# Tuning a nanobody against an NlpC/P60 domain-containing protein

The starting design is a nanobody (VHH) modelled against an NlpC/P60 domain-containing protein, with all three of its binding loops, the CDRs, touching the target.

Target sequence: MNLEHFLSKEWSKDYTCNEFACDVWQAITGEDLRQRLDDFLNGSGQFERLDEPISPCLAYYKWNDQASTHVGVFFNGRVWHLGLRGAQNADPQVVKIGFRTVEYYK

Starting nanobody: QLQLVESGGGLVQPGGSLRLSCEASGFTFGVSYMGWYRQAPGKQRELVAFIFNNGNTEYADSVKGRFTISRDNAKNTVYLQMNSLRPEDTAIYYCAKKKSLFSRYYDEGNLYWGKGTPVTVSS

The predicted pose of the binder on its target:
Amino acid sequence: MNLEHFLSKEWSKDYTCNEFACDVWQAITGEDLRQRLDDFLNGSGQFERLDEPISPCLAYYKWNDQASTHVGVFFNGRVWHLGLRGAQNADPQVVKIGFRTVEYYK
Amino acid sequence: QLQLVESGGGLVQPGGSLRLSCEASGFTFGVSYMGWYRQAPGKQRELVAFIFNNGNTEYADSVKGRFTISRDNAKNTVYLQMNSLRPEDTAIYYCAKKKSLFSRYYDEGNLYWGKGTPVTVSS
């Protein structure tokens, strides 16, 4: 499967890291993640916390102490995510440079 | 139970400043999209400022450069710093939380609302 077309996506008020992660997830797994992710981020979702990432899984980042959070999809050793500078597939540790923690969920 | 409790409103002279606070509970605050709206007498409620979970912000044109939205996850609180206040800023100010991460924040039906805090700007 080819995910490179996601690299042209841009952040907007109606298309954020959350929408991007759901679209990538659907391309990989066939699941529409929107409701499950919405429930999870509101404290009631059905995700399993992982000690180690698996392909695919969610990568959940905290951006800074001002309540910024960030979500991406871990797939084949890389995190697919949409930041303010554009869409990337990046090493999980490169994405983590701007964050205090990363957690993985399936 | 979801609660949004605004405070910090009051009477202030033109050119003055106020800082509004909205203390939140009953949901995961740090991932929520939060905003401030206002409603003047006889007017529709309008967006003032909105803050996304990545720290990005949006402002109504009428308040840009004068108002600043911010959040403090440790206190489950969103703030609105209002400087250079004008009589046209007189309104009830409402804290708002986006119902779903995937709904449009500028549609009122997609928001949970606080009870409001009145702000009056007059001599």
């Amino acid at each position: 499967m080819n995910l490179e077309h996601f690299l042209s996506k841009e952040w907007s008020k109606d298309y954020t890291c959350n929408e991007f992660a759901c679209d990538v997830w659907q391309a990989i797994t066939g699941e529409d993640l929107r409701q499950r992710l919405d429930d999870f981020l509101n404290g009631s979702g059905q995700f399993e916390r992982l000690d180690e990432p698996i392909s695919p899984c969610l990568a959940y980042y905290k951006w800074n102490d001002q309540a910024s959070t960030h979500v991406g999809v871990f797939f084949n050793g890389r995190v697919w995510h949409l930041g303010l500078r554009g869409a990337q597939n990046a090493d999980p540790q490169v994405v983590k440079i701007g964050f205090r923690t990363v957690e993985y969920y399936k | 139970q979801l609660q949004l409790v605004e405070s910090g409103g009051g009477l202030v002279q033109p050119g003055g400043s106020l800082r509004l606070s909205c203390e939140a509970s009953g949901f995961t605050f740090g991932v929520s999209y939060m905003g401030w709206y206002r409603q003047a007498p006889g007017k529709q409620r309008e967006l003032v400022a909105f803050i996304f979970n990545n720290g990005n912000t949006e402002y109504a044109d009428s308040v840009k450069g004068r108002f600043t939205i911010s959040r403090d996850n440790a206190k489950n609180t969103v703030y609105l710093q209002m400087n250079s206040l004008r009589p046209e800023d007189t309104a009830i100010y409402y804290c708002a939380k986006k119902k779903s991460l995937f709904s449009r924040y500028y549609d009122e039906g997609n928001l949970y609302w606080g009870k409001g805090t009145p702000v009056t700007v007059s001599s």

Residues are numbered sequentially along each chain, not by an antibody scheme. CDR1 lies between a target helix bearing L41 and N42 and the strand residues Y60 and T69. CDR2 pairs its backbone with target S68 and T69 and rests against the loop carrying W11 and K13. CDR3 reaches target D14 and the helices around N18 and D38.

All structures and outcomes here are model predictions, untested by experiment. Each mutant is built on the current lead, the best design so far.

## T28→Q and N53→Y

Q: Is this mutant predicted to retain, exceed or fall short of the starting design's binding?

A: It falls short. Originally, T28 in CDR1 hydrogen-bonds to the backbone of target G43, and N53 in CDR2 bonds to target S68 and T69. The mutant cannot be placed reliably, so contacts cannot show which replacement is responsible.

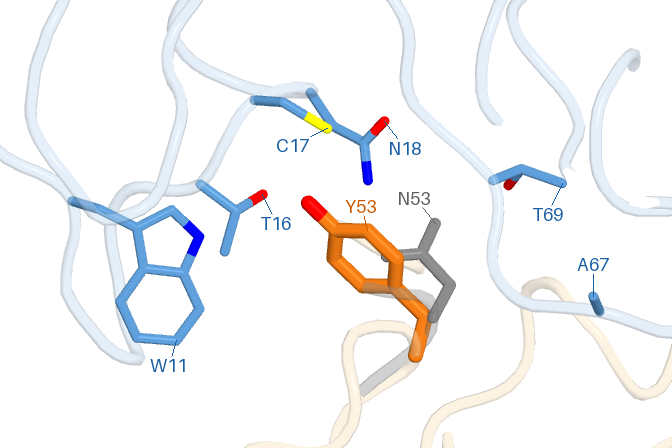
N53→Y near target W11, N18 and T69, with the old side chain gray, the new one orange and target residues blue. Dashes in these pictures mark polar contacts in a single prediction; some don't hold up in repeat predictions, and the text doesn't count them.

## F52→E

Q: Claim: F52→E makes a better predicted binder than the current lead. Agree or disagree?

A: Disagree; it is predicted to bind worse. F52 in CDR2 rests against target W11 and K13. No dependable pose emerges, but a charged glutamate plausibly suits the tryptophan's surface less than an aromatic ring does.

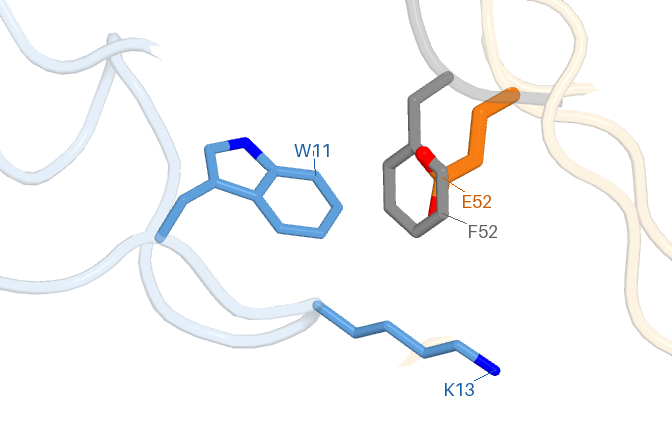
F52→E beside target W11 and K13.

## V31→L and Y106→R

Q: What is the predicted consequence of this pair for binding?

A: Improvement, and a large one. In CDR1, V31 touches target L41, Y60 and T69, whereas the longer leucine keeps Y60 and reaches F40. In CDR3, Y106 hydrogen-bonds to target D14, whereas arginine finds no lasting partner. Binder T28, K97 and L101 also gain packing.

Leucine may fill the hydrophobic patch better, though neither replacement is tested alone. Both carry forward in the new lead.

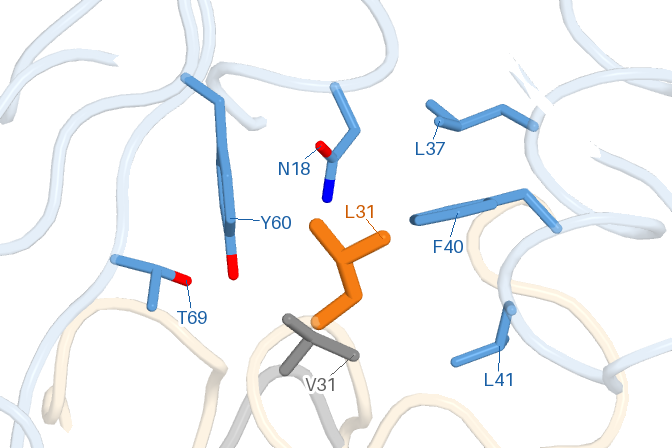
V31→L among target L37, F40, L41 and Y60.

## S100→N and F102→W

Q: Are these CDR3 replacements expected to increase affinity?

A: No; a large decrease is expected. S100 hydrogen-bonds to target D38, which asparagine only grazes. F102 nestles among the target's helical N18, E19, C22, R34, L37 and D38. Tryptophan keeps E19 and R34 but otherwise shifts to Y15 and D23, suggesting it is too bulky for the pocket. Either replacement could cause the decline.

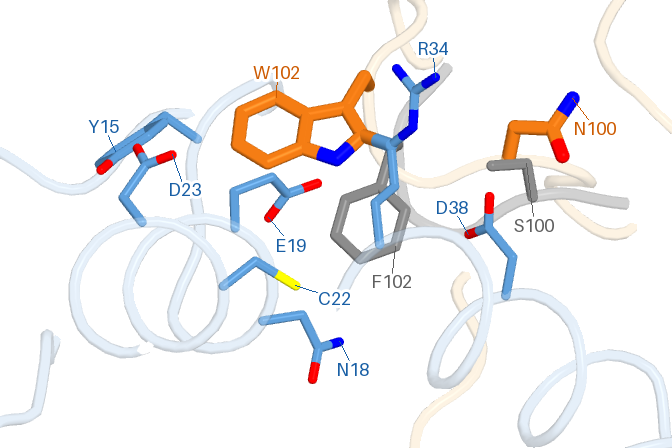
F102→W and S100→N near target Y15, E19, R34 and D38.

## S32→M and N53→T

Q: Is predicted binding preserved, improved or reduced in this mutant?

A: Greatly reduced. N53 bonds to target T69 through both backbone and side chain, while threonine bonds to target W11 instead. Position 32 in CDR1 hardly meets the target as either serine or methionine. Lost strand pairing is a plausible cause, though the two effects are not separated.

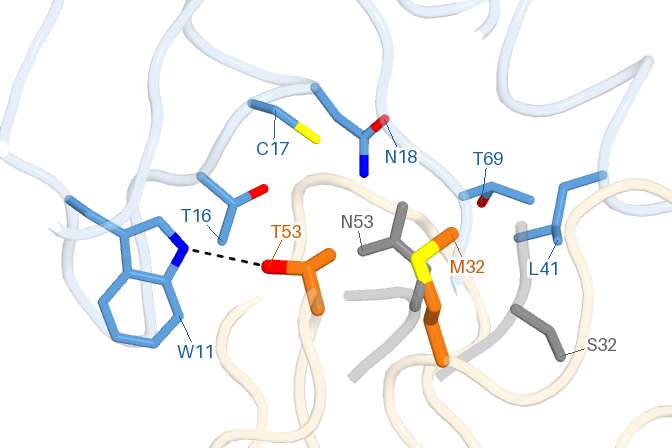
N53→T and S32→M near target W11, L41 and T69.

## L31→T and S100→N

Q: What happens to binding when the nanobody carries this pair?

A: It is predicted to deteriorate sharply. With no trustworthy pose, only the lead's contacts offer clues. Threonine is shorter and more polar than the leucine lying against target F40 and Y60, and asparagine may again forfeit serine's bond to target D38.

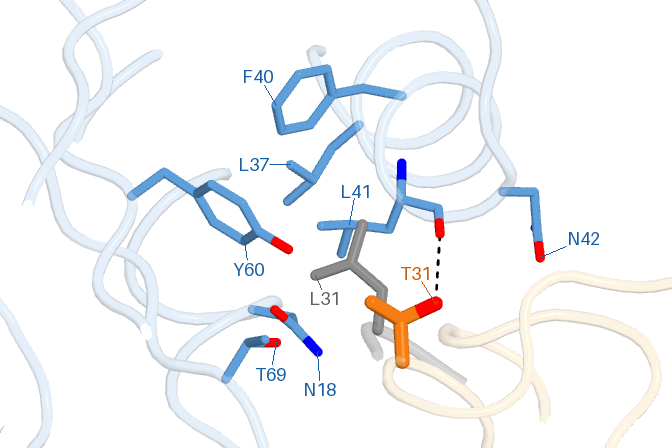
L31→T beside target F40, L41 and Y60.

## F52→V

Q: Does this mutant retain, exceed or fall short of the current lead's computed binding?

A: It falls far short. Phenylalanine covers target W11 and K13, while valine makes no consistent contact. Binder Y105 also loses its packing against K13. Hydrophobicity alone seems insufficient here: both valine and glutamate lack the ring's broad, flat face.

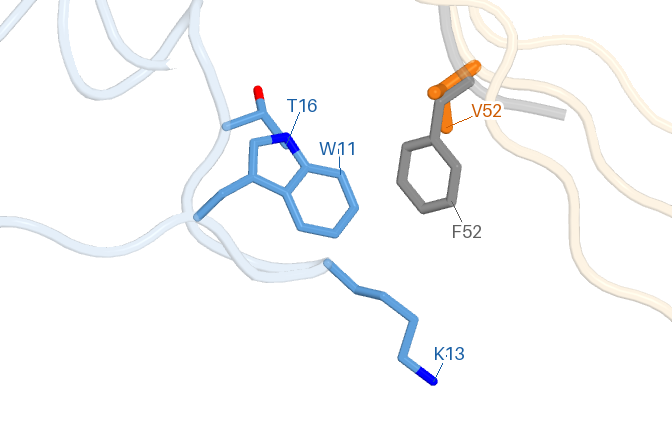
F52→V beside target W11, K13 and T16.

## T28→I

Q: Claim: T28→I improves on the current lead's predicted binding. Agree or disagree?

A: Disagree; modelled binding is weaker. Isoleucine keeps threonine's packing against target F40 and L41 and its backbone bond to L41. It has no hydroxyl, however, and the hydrogen bond to F40's backbone disappears. That probably explains the decline, although binder K97 also slips off L41.

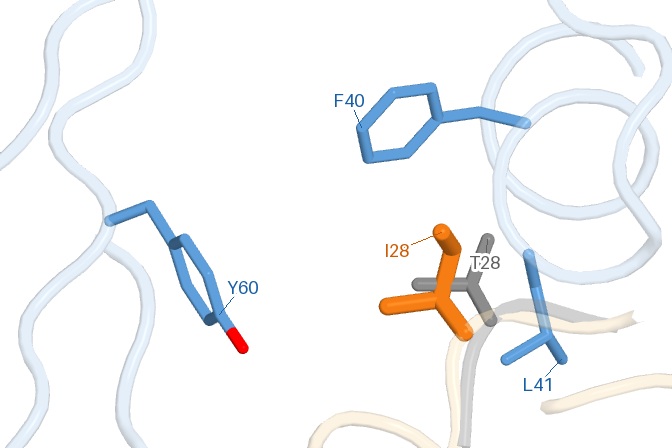
T28→I beside target F40, L41 and Y60.

## L101→F and R104→N

Q: What verdict describes this mutant's predicted change in binding?

A: Decline, a steep one. In CDR3, L101 touches target N18, L37 and L41; phenylalanine keeps L41 but trades the others for N42. R104 forms a salt bridge with target D14, which the shorter, neutral asparagine merely brushes. Both altered packing and lost charge pairing may contribute.

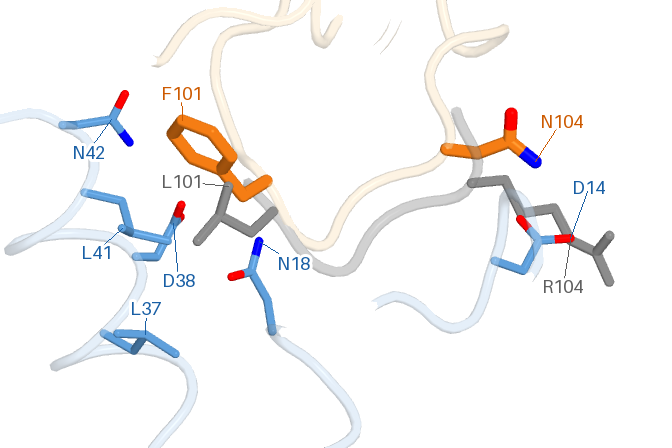
L101→F and R104→N near target D14, N18, L37 and L41.

## N53→L

Q: Is N53→L expected to raise affinity for the target?

A: No; a large drop is expected. Leucine preserves the backbone pairing with target T69 and adds a backbone bond to S68, but cannot make asparagine's side-chain hydrogen bond to T69. Binder T28, K97 and L101 lose packing too. Since the two residues are similar in size, the polar amide seems to be what matters.

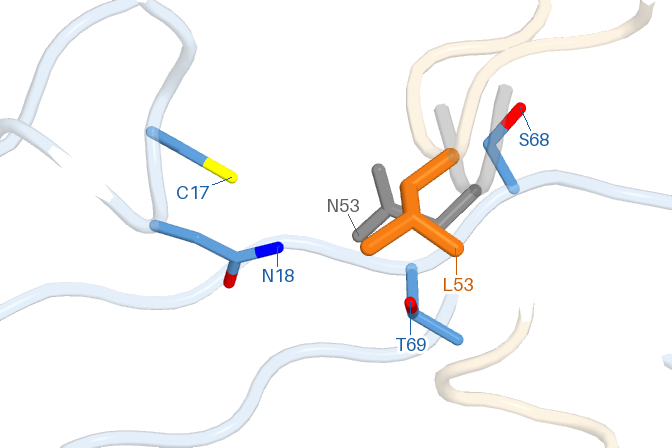
N53→L beside target N18, S68 and T69.

## L101→F

Q: Is modelled binding preserved, improved or reduced following L101→F alone?

A: Reduced. The backbone bond to target D38 survives, but the ring again leaves N18 and L37 for N42, suggesting that leucine's shape fits better. The loss is smaller than when R104→N accompanies it, which implies that the arginine contributes as well.

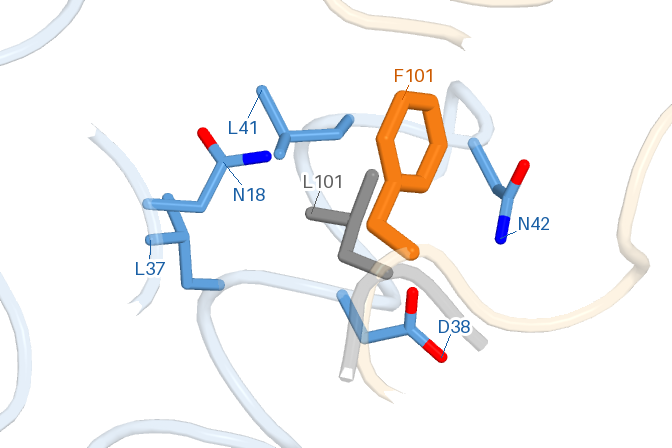
L101→F among target N18, L37, L41 and N42.

## Y105→H

Q: What happens to binding when CDR3 carries Y105→H?

A: It is predicted to improve, and this mutant becomes the current lead. Like tyrosine, histidine lies against target K13 and bonds through its backbone to D14. Elsewhere, binder N54 regains a backbone bond to target S68, while binder R104 loses packing against D14. These small shifts do not clearly explain the gain.

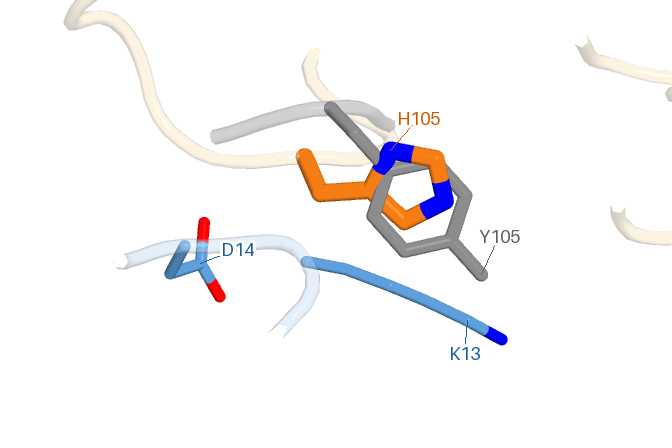
Y105→H beside target K13 and D14.

## L101→V and H105→Y

Q: Is this mutant predicted to retain, exceed or fall short of the current lead's binding?

A: It falls short by a wide margin. Valine keeps leucine's contacts with target N18, D38 and L41 but no longer reaches L37. Tyrosine keeps histidine's contacts while reversing a favorable replacement. That reversal probably explains part of the loss, and the shorter valine may add to it.

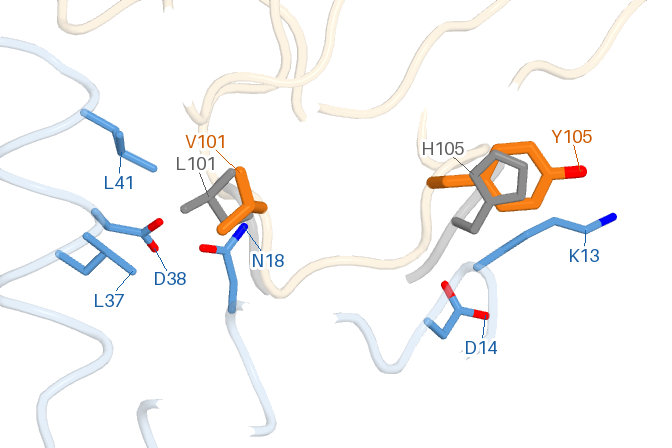
L101→V and H105→Y near target K13, D14, L37 and L41.

## G55→R and F102→W

Q: Claim: this pair gives a better predicted binder than the current lead. Agree or disagree?

A: Disagree; it is predicted to bind much worse. In the lead, G55 in CDR2 pairs backbones with target A67, and F102 fills the pocket between helices. The mutant's placement is too uncertain to interpret. Arginine might strain the loop, or tryptophan might crowd the pocket.

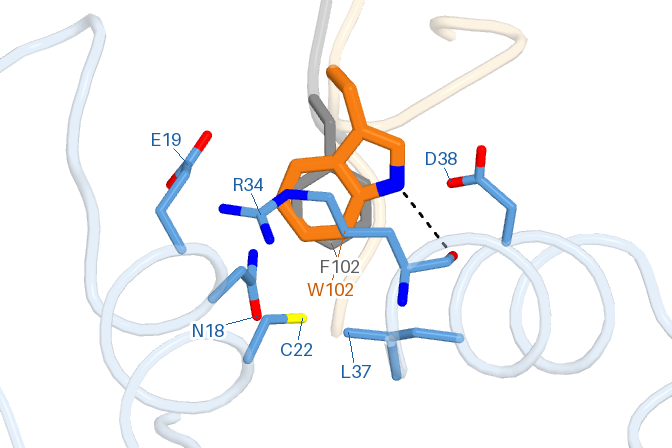
F102→W among target N18, C22, R34 and L37.

## Y33→E and D107→G

Q: What do these replacements do to computed binding?

A: Decline, and a large one. Y33 in CDR1 hydrogen-bonds to target T16 and N18, while glutamate holds on to neither. Binder F52 also loses target W11, and binder N53 loses bonds to T69. Position 107 in CDR3 has no stable target contact before or after, so losing tyrosine is the likelier cause, though glycine could loosen CDR3.

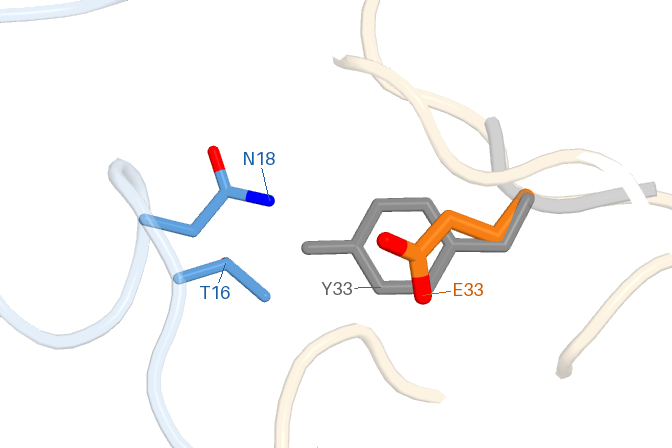
Y33→E beside target T16 and N18.

## N54→F and F102→V

Q: Is this mutant expected to have higher affinity?

A: No; much lower affinity is expected. In CDR2, N54 touches target W11 and bonds through its backbone to S68, whereas phenylalanine moves to H70 and L84. At 102, valine keeps target R34, L37 and D38 but loses N18, E19 and C22. A partly empty pocket and a shifted CDR2 may both play a part.

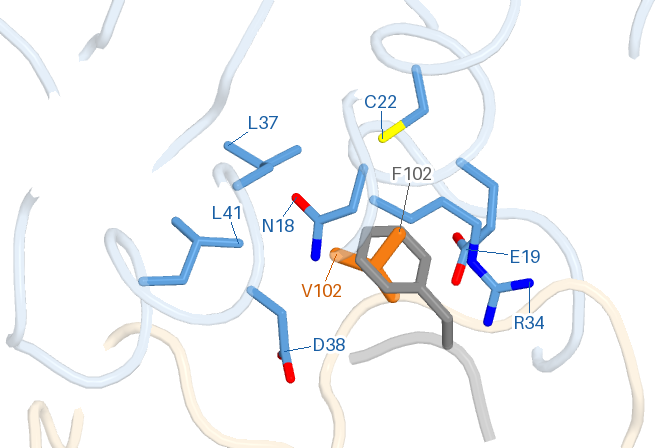
F102→V among target N18, E19, C22, R34 and L37.

## The best design and what this target wants

The best design carries V31→L, Y105→H and Y106→R, and is predicted to bind far better than the start, with a confidently modelled interface.

Final sequence: QLQLVESGGGLVQPGGSLRLSCEASGFTFGLSYMGWYRQAPGKQRELVAFIFNNGNTEYADSVKGRFTISRDNAKNTVYLQMNSLRPEDTAIYYCAKKKSLFSRHRDEGNLYWGKGTPVTVSS

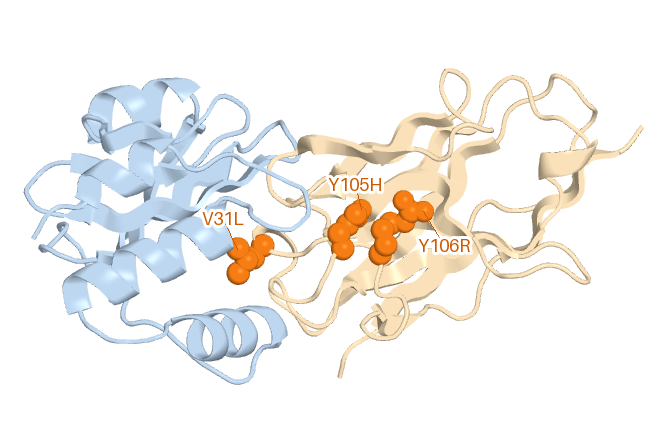
The whole final complex, with the target pale blue, the binder pale orange and side chains that differ from the start as orange spheres.

The predictions favor closely fitted hydrophobic side chains on the binder: L31 against target L37, F40 and L41, F52 over W11 and K13, L101 reaching L37, and F102 between the helices. Single replacements support F52 and L101, while the evidence for L31 and F102 comes only from pairs. R106 arrives together with L31, so its own value is unknown.

They also favor specific polar partners: T28's hydroxyl for the backbone of target F40, N53's amide for T69 and, less directly shown, Y33 for T16 and N18, S100 for D38, and a positive R104 near D14. Histidine is preferred to tyrosine at 105, for unclear reasons.

The models argue against removing the ring at 52, making 101 or 102 larger or smaller, and exchanging the hydrogen-bonding side chains at 28 and 53 for nonpolar ones, even of similar size.